# Side-chain substitutions in a minibinder for a receiver domain

## The starting design

The starting design is a helical minibinder of 77 residues, modelled against a response regulator receiver domain protein from Nitrobacteraceae.

Target: MTIDKPARTVFLVEDEAMIRMMVVDMLEELGFSVAAETGEINEAVKLAGTTDFDVAILDVNVNGKVISPVADVLKARNRPFIFATGYGTQGVPEDYRDRPALQKPFQIESLKQALDTTLRGTA

Starting binder: HRELRRLRAEVRRLAREVEALFDEKLEQYRDDPTVYRRLRSAQRQFEAFVAAEIRDLRRKIRMPERMKRALRAFPPQ

This is the structural model for those sequences.
Amino acid sequence: MTIDKPARTVFLVEDEAMIRMMVVDMLEELGFSVAAETGEINEAVKLAGTTDFDVAILDVNVNGKVISPVADVLKARNRPFIFATGYGTQGVPEDYRDRPALQKPFQIESLKQALDTTLRGTA
Amino acid sequence: HRELRRLRAEVRRLAREVEALFDEKLEQYRDDPTVYRRLRSAQRQFEAFVAAEIRDLRRKIRMPERMKRALRAFPPQ
């Protein structure tokens, strides 16, 4: 057990408040803290550039807008991220098709596995 | 434990109430495709969330029940 490692934090972008609420609950159950959450693309771009966090979860479609501007900022900051998508890889930006993706609706077990895989690559 | 079974039953009861509310909202917005799609997405996520919670509670109940049976049968025949 490594008690020196701080709790890992998540930046969450999801436009549907009811889904966002359930995802936050799952994240807290898994032992994560949510550093920031938003349902709006322009705010997400700003938060992506200014918020300190360990990993991001990005819905591929936020109020009908593609997530690319947010993903571009996170790549520039070398921050790991996972996509959440409703229809396979539809909406995943072309440059990021190699990133982990969660198929909506997802369960806490799938979320845990995606986060574990993503964060193992950053240790 | 009987308390875990009560909790599971309570989760199911509350989930039925939430589903009824989803059904009401889906009917209210059946002619607004954008809102309808958002409600259906939230409904599907809620169903997946609750299914996972109920499955976890079942696992927590199952092992103590298996242990009780194993101890009552000890030593095995």
């Amino acid at each position: 057990m490594t008690i020196d490692k701080p709790a890992r934090t998540v930046f969450l972008v999801e436009d549907e408040a009811m889904i966002r609420m359930m995802v936050v609950d799952m994240l807290e159950e898994l032992g994560f803290s949510v550093a920031a959450e938003t349902g709006e693309i322009n705010e997400a771009v700003k938060l992506a550039g200014t918020t300190d966090f360990d990993v991001a979860i990005l819905d591929v479609n936020v109020n009908g807008k593609v997530i690319s501007p947010v993903a571009d900022v996170l790549k520039a900051r070398n921050r790991p991220f996972i996509f959440a998508t409703g229809y396979g890889t539809q909406g995943v930006p072309e440059d990021y098709r190699d990133r982990p993706a969660l198929q909506k609706p997802f369960q806490i077990e799938s979320l845990k596995q995606a986060l574990d895989t993503t964060l193992r690559g950053t240790a | 434990h009987r308390e875990l079974r009560r909790l599971r039953a309570e989760v199911r009861r509350l989930a039925r109430e939430v589903e009824a509310l989803f059904d009401e909202k889906l009917e209210q917005y059946r002619d607004d495709p954008t809102v309808y799609r958002r409600l259906r997405s939230a409904q599907r996520q809620f169903e997946a969330f609750v299914a996972a919670e109920i499955r976890d509670l079942r696992r927590k109940i199952r092992m103590p029940e298996r242990m009780k049976r194993a101890l009552r049968a000890f030593p095995p025949q």

The binder rests mainly on its second helix. Its A42, F46 and F49, with F22 from helix 1, cover a hydrophobic patch that includes the target's M18, M22 and M26. Binder Q45 reaches toward the target loop around P105, while binder R38 and R55 form salt bridges with target E16 and E109, respectively.

All structures and binding changes here are computed from modelled interfaces, not measured. Each step alters the best design so far, called the template, and is judged against it.

## Step 1: L39→V and F49→T

In helix 2, L39 grazes the target's M18, and F49 lies against its M22, D25 and M26. The double substitution is predicted to weaken binding. V39 has no steady contact, T49 only brushes M22 and M26, and binder F22 loses M18. Smaller side chains probably leave the methionines less well covered, though the two effects cannot be separated.

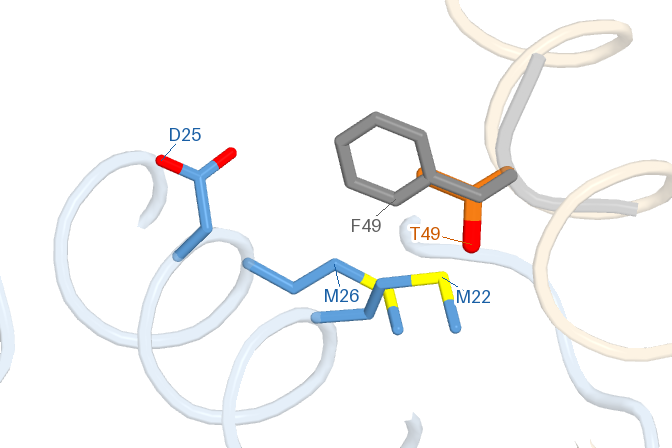
F49→T beside target M22, D25 and M26, with the old side chain gray, the new one orange and target residues blue. These views use one predicted model apiece and draw its polar contacts as dashes; a bond that most other predictions lack is treated as absent in the text.

## Step 2: F22→D and R55→I

F22 packs against the target's M18, while R55, in the loop after helix 2, bonds to target Q107 and E109. This variant is predicted to bind far worse and cannot be placed reliably. A carboxylate beside methionine is a plausible cause, but position 55 changes too.

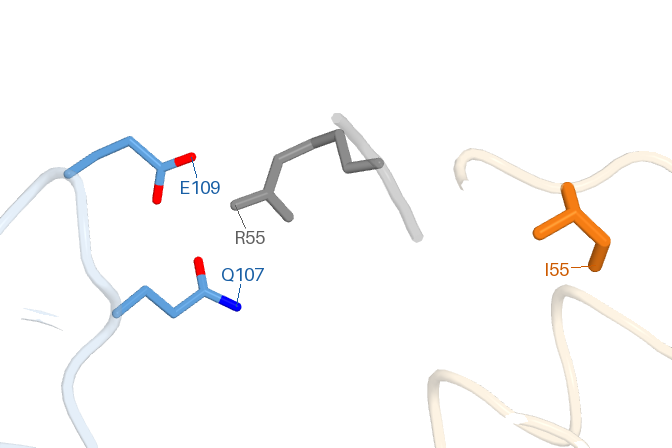
R55→I with target Q107 and E109, the variant overlaid on the template's pose.

## Step 3: A70→L

A70, in helix 3, makes no steady contact with the target. Leucine here is predicted to be severely damaging, and the binding mode becomes uncertain. The contacts offer no explanation; perhaps the larger side chain crowds the binder's own helices.

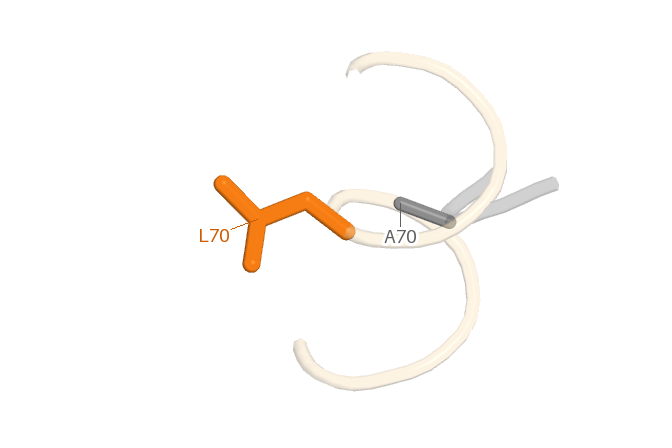
A70→L overlaid on the template's pose, with no target residue near enough to draw.

## Step 4: Q45→S

Q45, in helix 2, packs against the target's I19, M22 and P105 and hydrogen-bonds to the backbone of its F106. Serine is predicted to diminish binding sharply, leaving no dependable pose. It is probably too short to span the hydrophobic surface and reach that backbone.

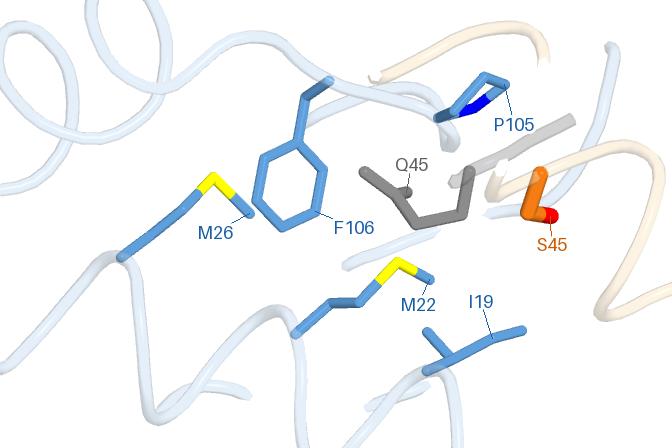
Q45→S among target I19, M22, M26, P105 and F106.

## Step 5: R37→A

R37, in helix 2, only skims the target's Y87. Trimming it to alanine is predicted to be tolerated, with no gain. The faint contact disappears, which suggests it contributes little, and the template is unchanged.

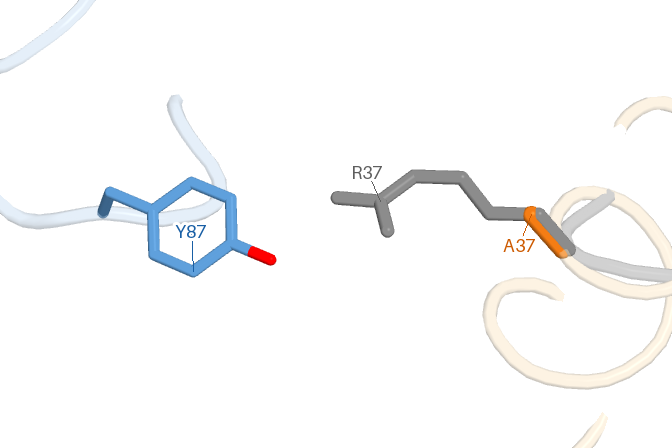
R37→A near target Y87.

## Step 6: S41→D

S41, also in helix 2, lightly touches the target's I19 and K104. Predicted binding is about the same with aspartate. D41 brushes I19 and forms no salt bridge with K104, so the added charge apparently finds no partner. The template keeps serine.

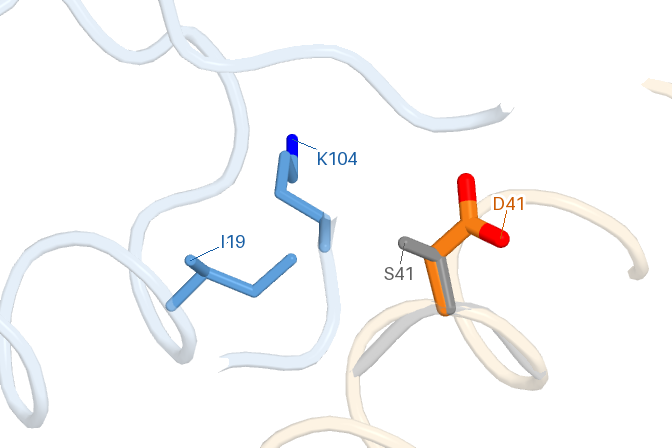
S41→D near target I19 and K104.

## Step 7: Q45→H and R59→K

Q45 links the target's I19 and M22 with its P105 and F106, whereas R59, in helix 3, just reaches target E109. Together the substitutions are predicted to weaken binding greatly, and no trustworthy pose emerges. Lysine preserves the charge, so suspicion falls on histidine, whose rigid ring may not reproduce glutamine's geometry. Neither is tested alone.

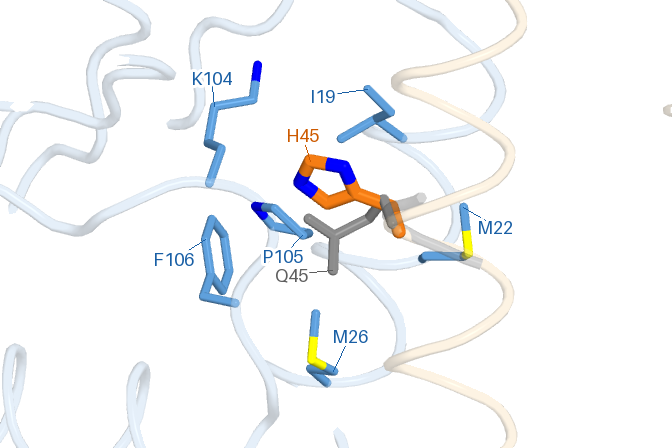
Q45→H among target I19, M22, M26, K104, P105 and F106.

## Step 8: R55→V

The loop residue R55 hydrogen-bonds to the target's Q107 and forms a salt bridge with its E109. Valine is predicted to boost binding greatly, and the variant becomes the template.

V55 and binder I54 now pack against the target's I108, and binder R59 pairs with target D25. There are apparent costs: binder A48 and A52 lose their hold on target Q107, and binder D56 approaches the like-charged target E29. The gain probably comes from this wider resettling of the interface as much as from valine's own contact.

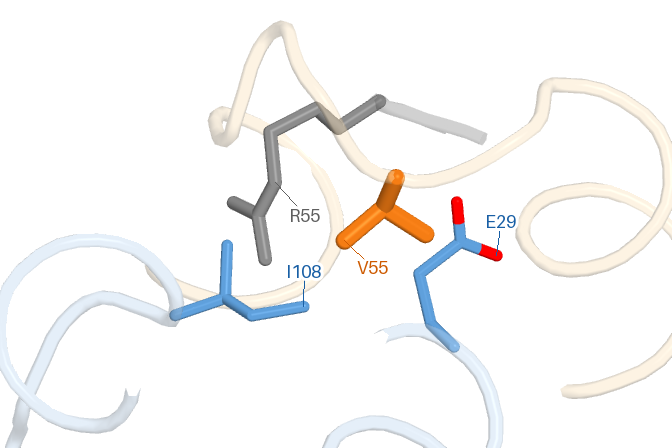
R55→V with target E29 and I108, the old binder overlaid on the new pose.

## Step 9: A42→I and A52→G

A42, in helix 2, rests on the target's M18, and the loop residue A52 now skims its Q107, I108 and E109. The pair is predicted to be advantageous, and both are carried forward.

I42 extends across target E16, M18 and I19, while G52 keeps the same light contacts. Binder A48 gains packing on target P105 and the backbone of binder E53 bonds to target E109, although binder F22 leaves M18. Isoleucine may fill spare room and glycine may let the loop adjust, but their shares are unknown.

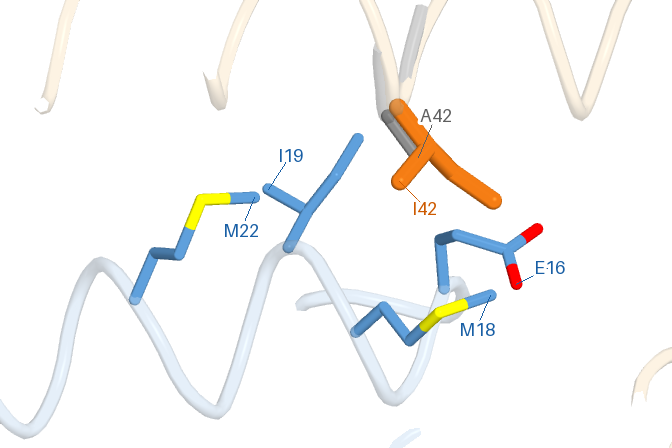
A42→I against target E16, M18, I19 and M22.

## Step 10: A48→V and E53→L

A48, in helix 2, sits against the target's P105; E53, in the loop, packs on its E109 and bonds to it through the backbone. The variant is predicted to bind much worse, with no well-defined placement. Branched valine could crowd a close approach, or leucine could disturb the loop.

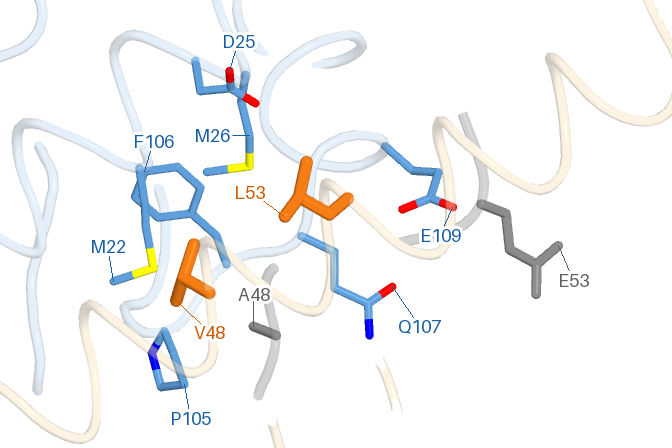
A48→V and E53→L overlaid on the template's pose, with target residues including M22, P105, Q107 and E109.

## Step 11: M63→Y and A70→N

In helix 3, M63 contacts the target's M21, M22 and D25, and A70 by now rests on its M18. These substitutions are predicted to be highly damaging. Y63 keeps M21 and M22 but loses D25, and N70 still meets M18. So modest a change hardly explains the result, although a stiff ring and a larger, polar amide may both fit poorly among methionines.

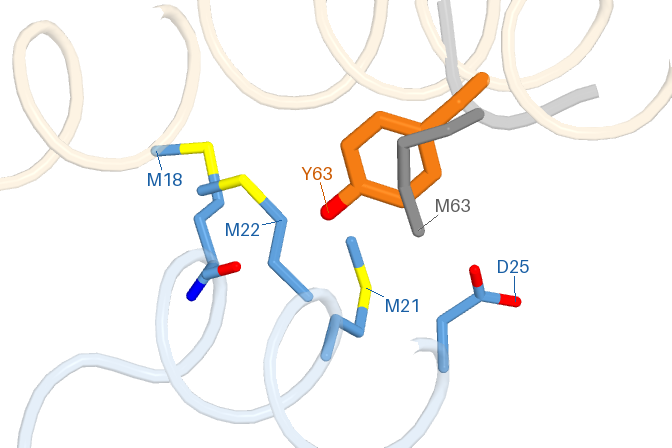
M63→Y beside target M18, M21, M22 and D25.

## Step 12: S41→A

S41 makes only glancing contact with the target's I19. Removing its hydroxyl is predicted to leave binding essentially unchanged, so the template stands. A41 grazes I19 likewise, while binder F74 loses its packing on target M18. Position 41 appears peripheral, accepting both aspartate and alanine.

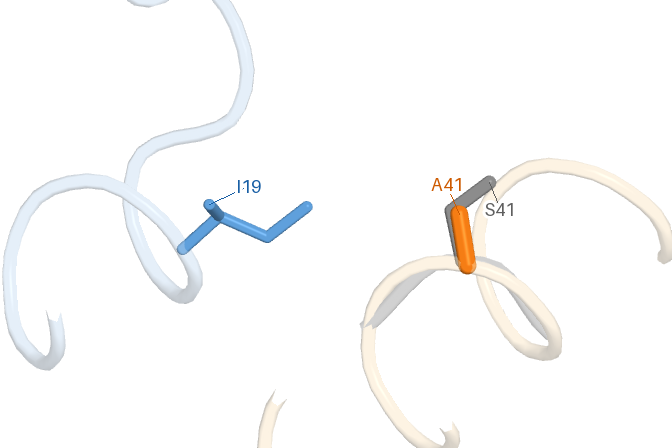
S41→A near target I19.

## Step 13: R38→E and A70→I

R38, in helix 2, forms a salt bridge with the target's E16, and A70 lies against its M18. The combination is predicted to diminish binding drastically, and the pose is no longer credible. Glutamate would repel E16, while isoleucine again enlarges position 70. Either could be responsible.

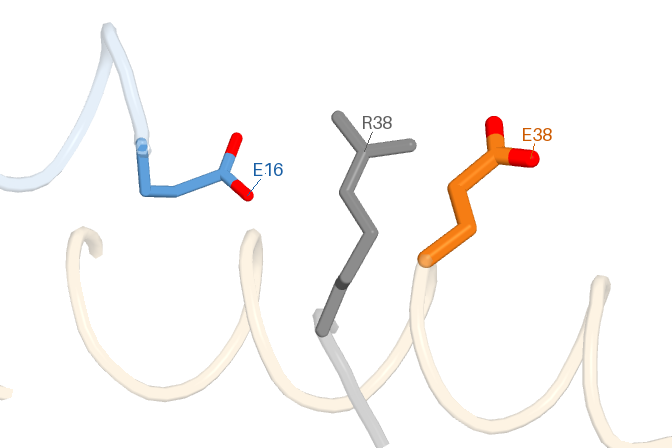
R38→E with target E16, the variant overlaid on the template's pose.

## Step 14: P64→A and A73→G

Neither P64 nor A73, both in helix 3, touches the target steadily. Replacing them is predicted to strengthen binding, and both substitutions enter the template. The new residues make no steady contacts either, and binder A48 loses target P105, so the contacts do not account for the gain. Alanine generally suits a helix better than proline, which hints at an effect on the binder's shape, though glycine may also contribute.

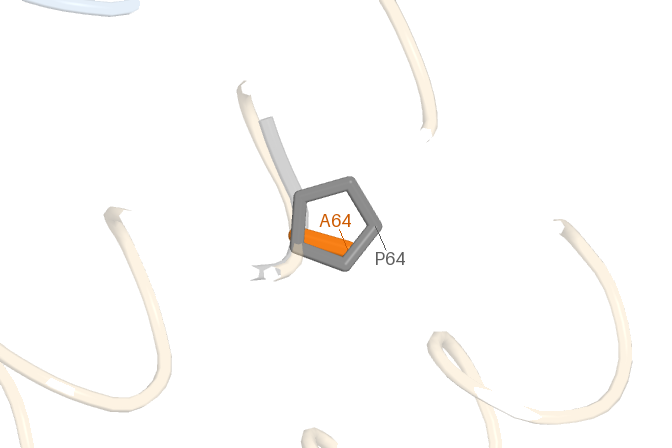
P64→A, with no target residue near enough to draw.

## Step 15: R44→Y

R44, in helix 2, packs against the target's P105. Tyrosine is predicted to be neutral for binding and is not adopted. Y44 meets the same proline, suggesting that an aromatic ring serves about as well as arginine's long chain.

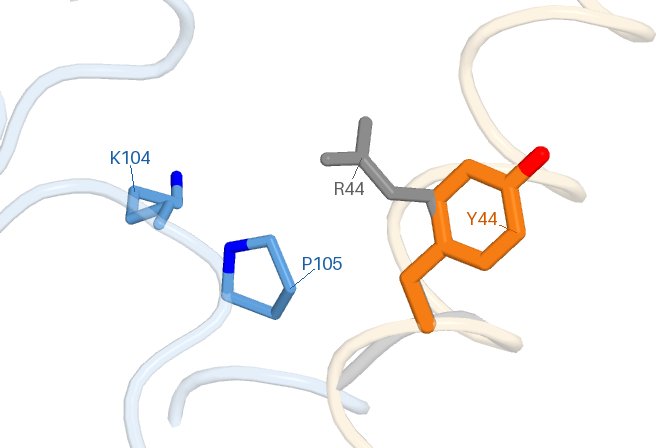
R44→Y beside target K104 and P105.

## Step 16: Q45→N and F74→S

Q45 retains its contacts with the target's I19, M22, P105 and F106, while F74, just past helix 3, grazes target M18. This variant is predicted to bind worse. N45 keeps I19 and P105 but loses M22 and the hydrogen bond to F106. S74 has no steady contact, and binder L71 also loses M18. Asparagine seems one carbon too short, though the loss of phenylalanine may matter as well.

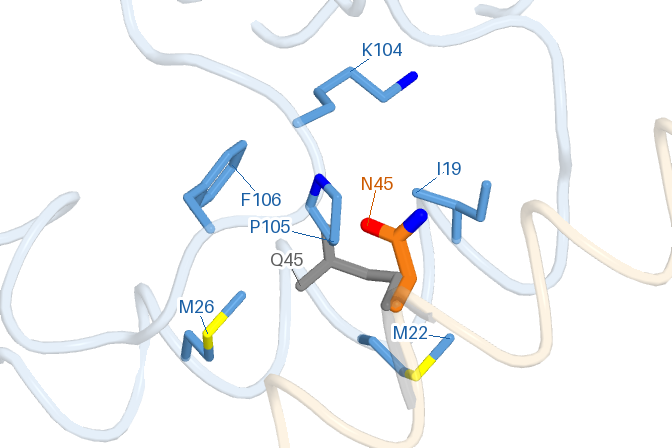
Q45→N among target I19, M22, M26, K104, P105 and F106.

## Step 17: V55→R

V55 packs against the target's I108. Restoring the original arginine is predicted to be tolerated, with no clear change, and the template keeps valine.

R55 does not recover its old partners; instead, its backbone bonds to target E29, as that of binder D56 did before. Binder I54 shifts from target E109 to E29, while binder A48 and E53 pack on target P105 and E109, respectively. Valine's earlier advantage thus seems to depend on context, and the intervening substitutions may let the loop settle well with either residue.

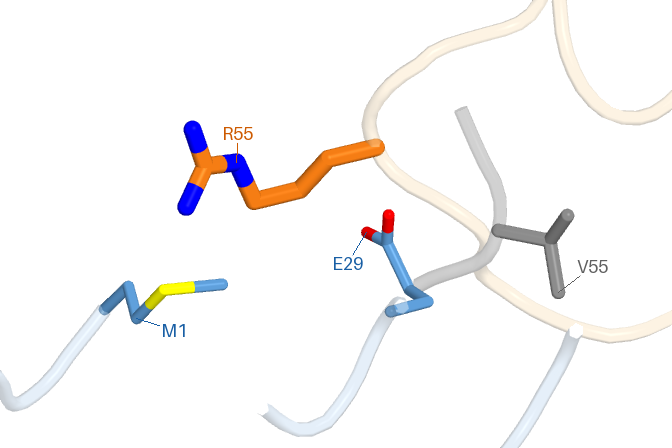
V55→R with target M1 and E29, the old binder overlaid on the new pose.

## The final design

The best design comes from step 14 and carries A42→I, A52→G, R55→V, P64→A and A73→G. It is predicted to bind far better than the start, through a confidently modelled interface.

Final binder: HRELRRLRAEVRRLAREVEALFDEKLEQYRDDPTVYRRLRSIQRQFEAFVAGEIVDLRRKIRMAERMKRALRGFPPQ

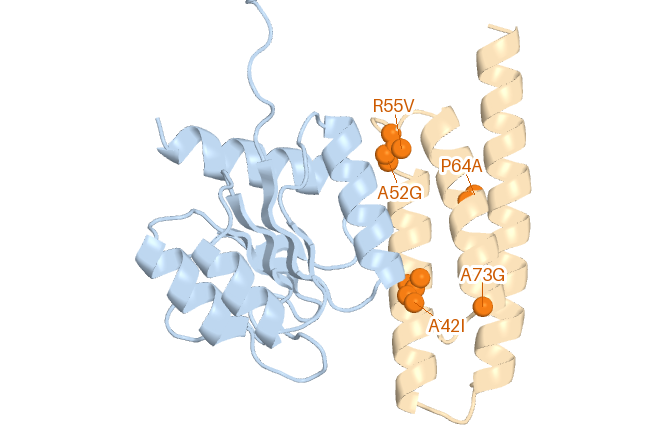
The final complex, with the target pale blue, the binder pale orange and side chains that differ from the start as orange spheres.

## What the predictions favor

The predictions favor hydrophobic cover for the target's M18, I19, M21, M22 and M26. Binder I42, F46 and F49 supply it from helix 2, and M63, M67, A70 and L71 from helix 3. Position 45 appears to need glutamine, which both packs there and reaches the backbone of target F106.

Around this core, arginines suit the target's acidic residues: binder R38 pairs with E16, and binder R59 with D25, E28 and E29. The binder's loop packs I54 and V55 against target I108 and makes backbone hydrogen bonds to target E109 and E29. Binder positions 37, 41 and 44 accept the substitutions tried, as does 55 with arginine in the final setting.

The clearest changes to avoid are replacing binder Q45 and enlarging binder A70. Paired substitutions also caution, less decisively, against shrinking F49, placing acids at 22 or 38, and introducing valine at 48, leucine at 53 or tyrosine at 63.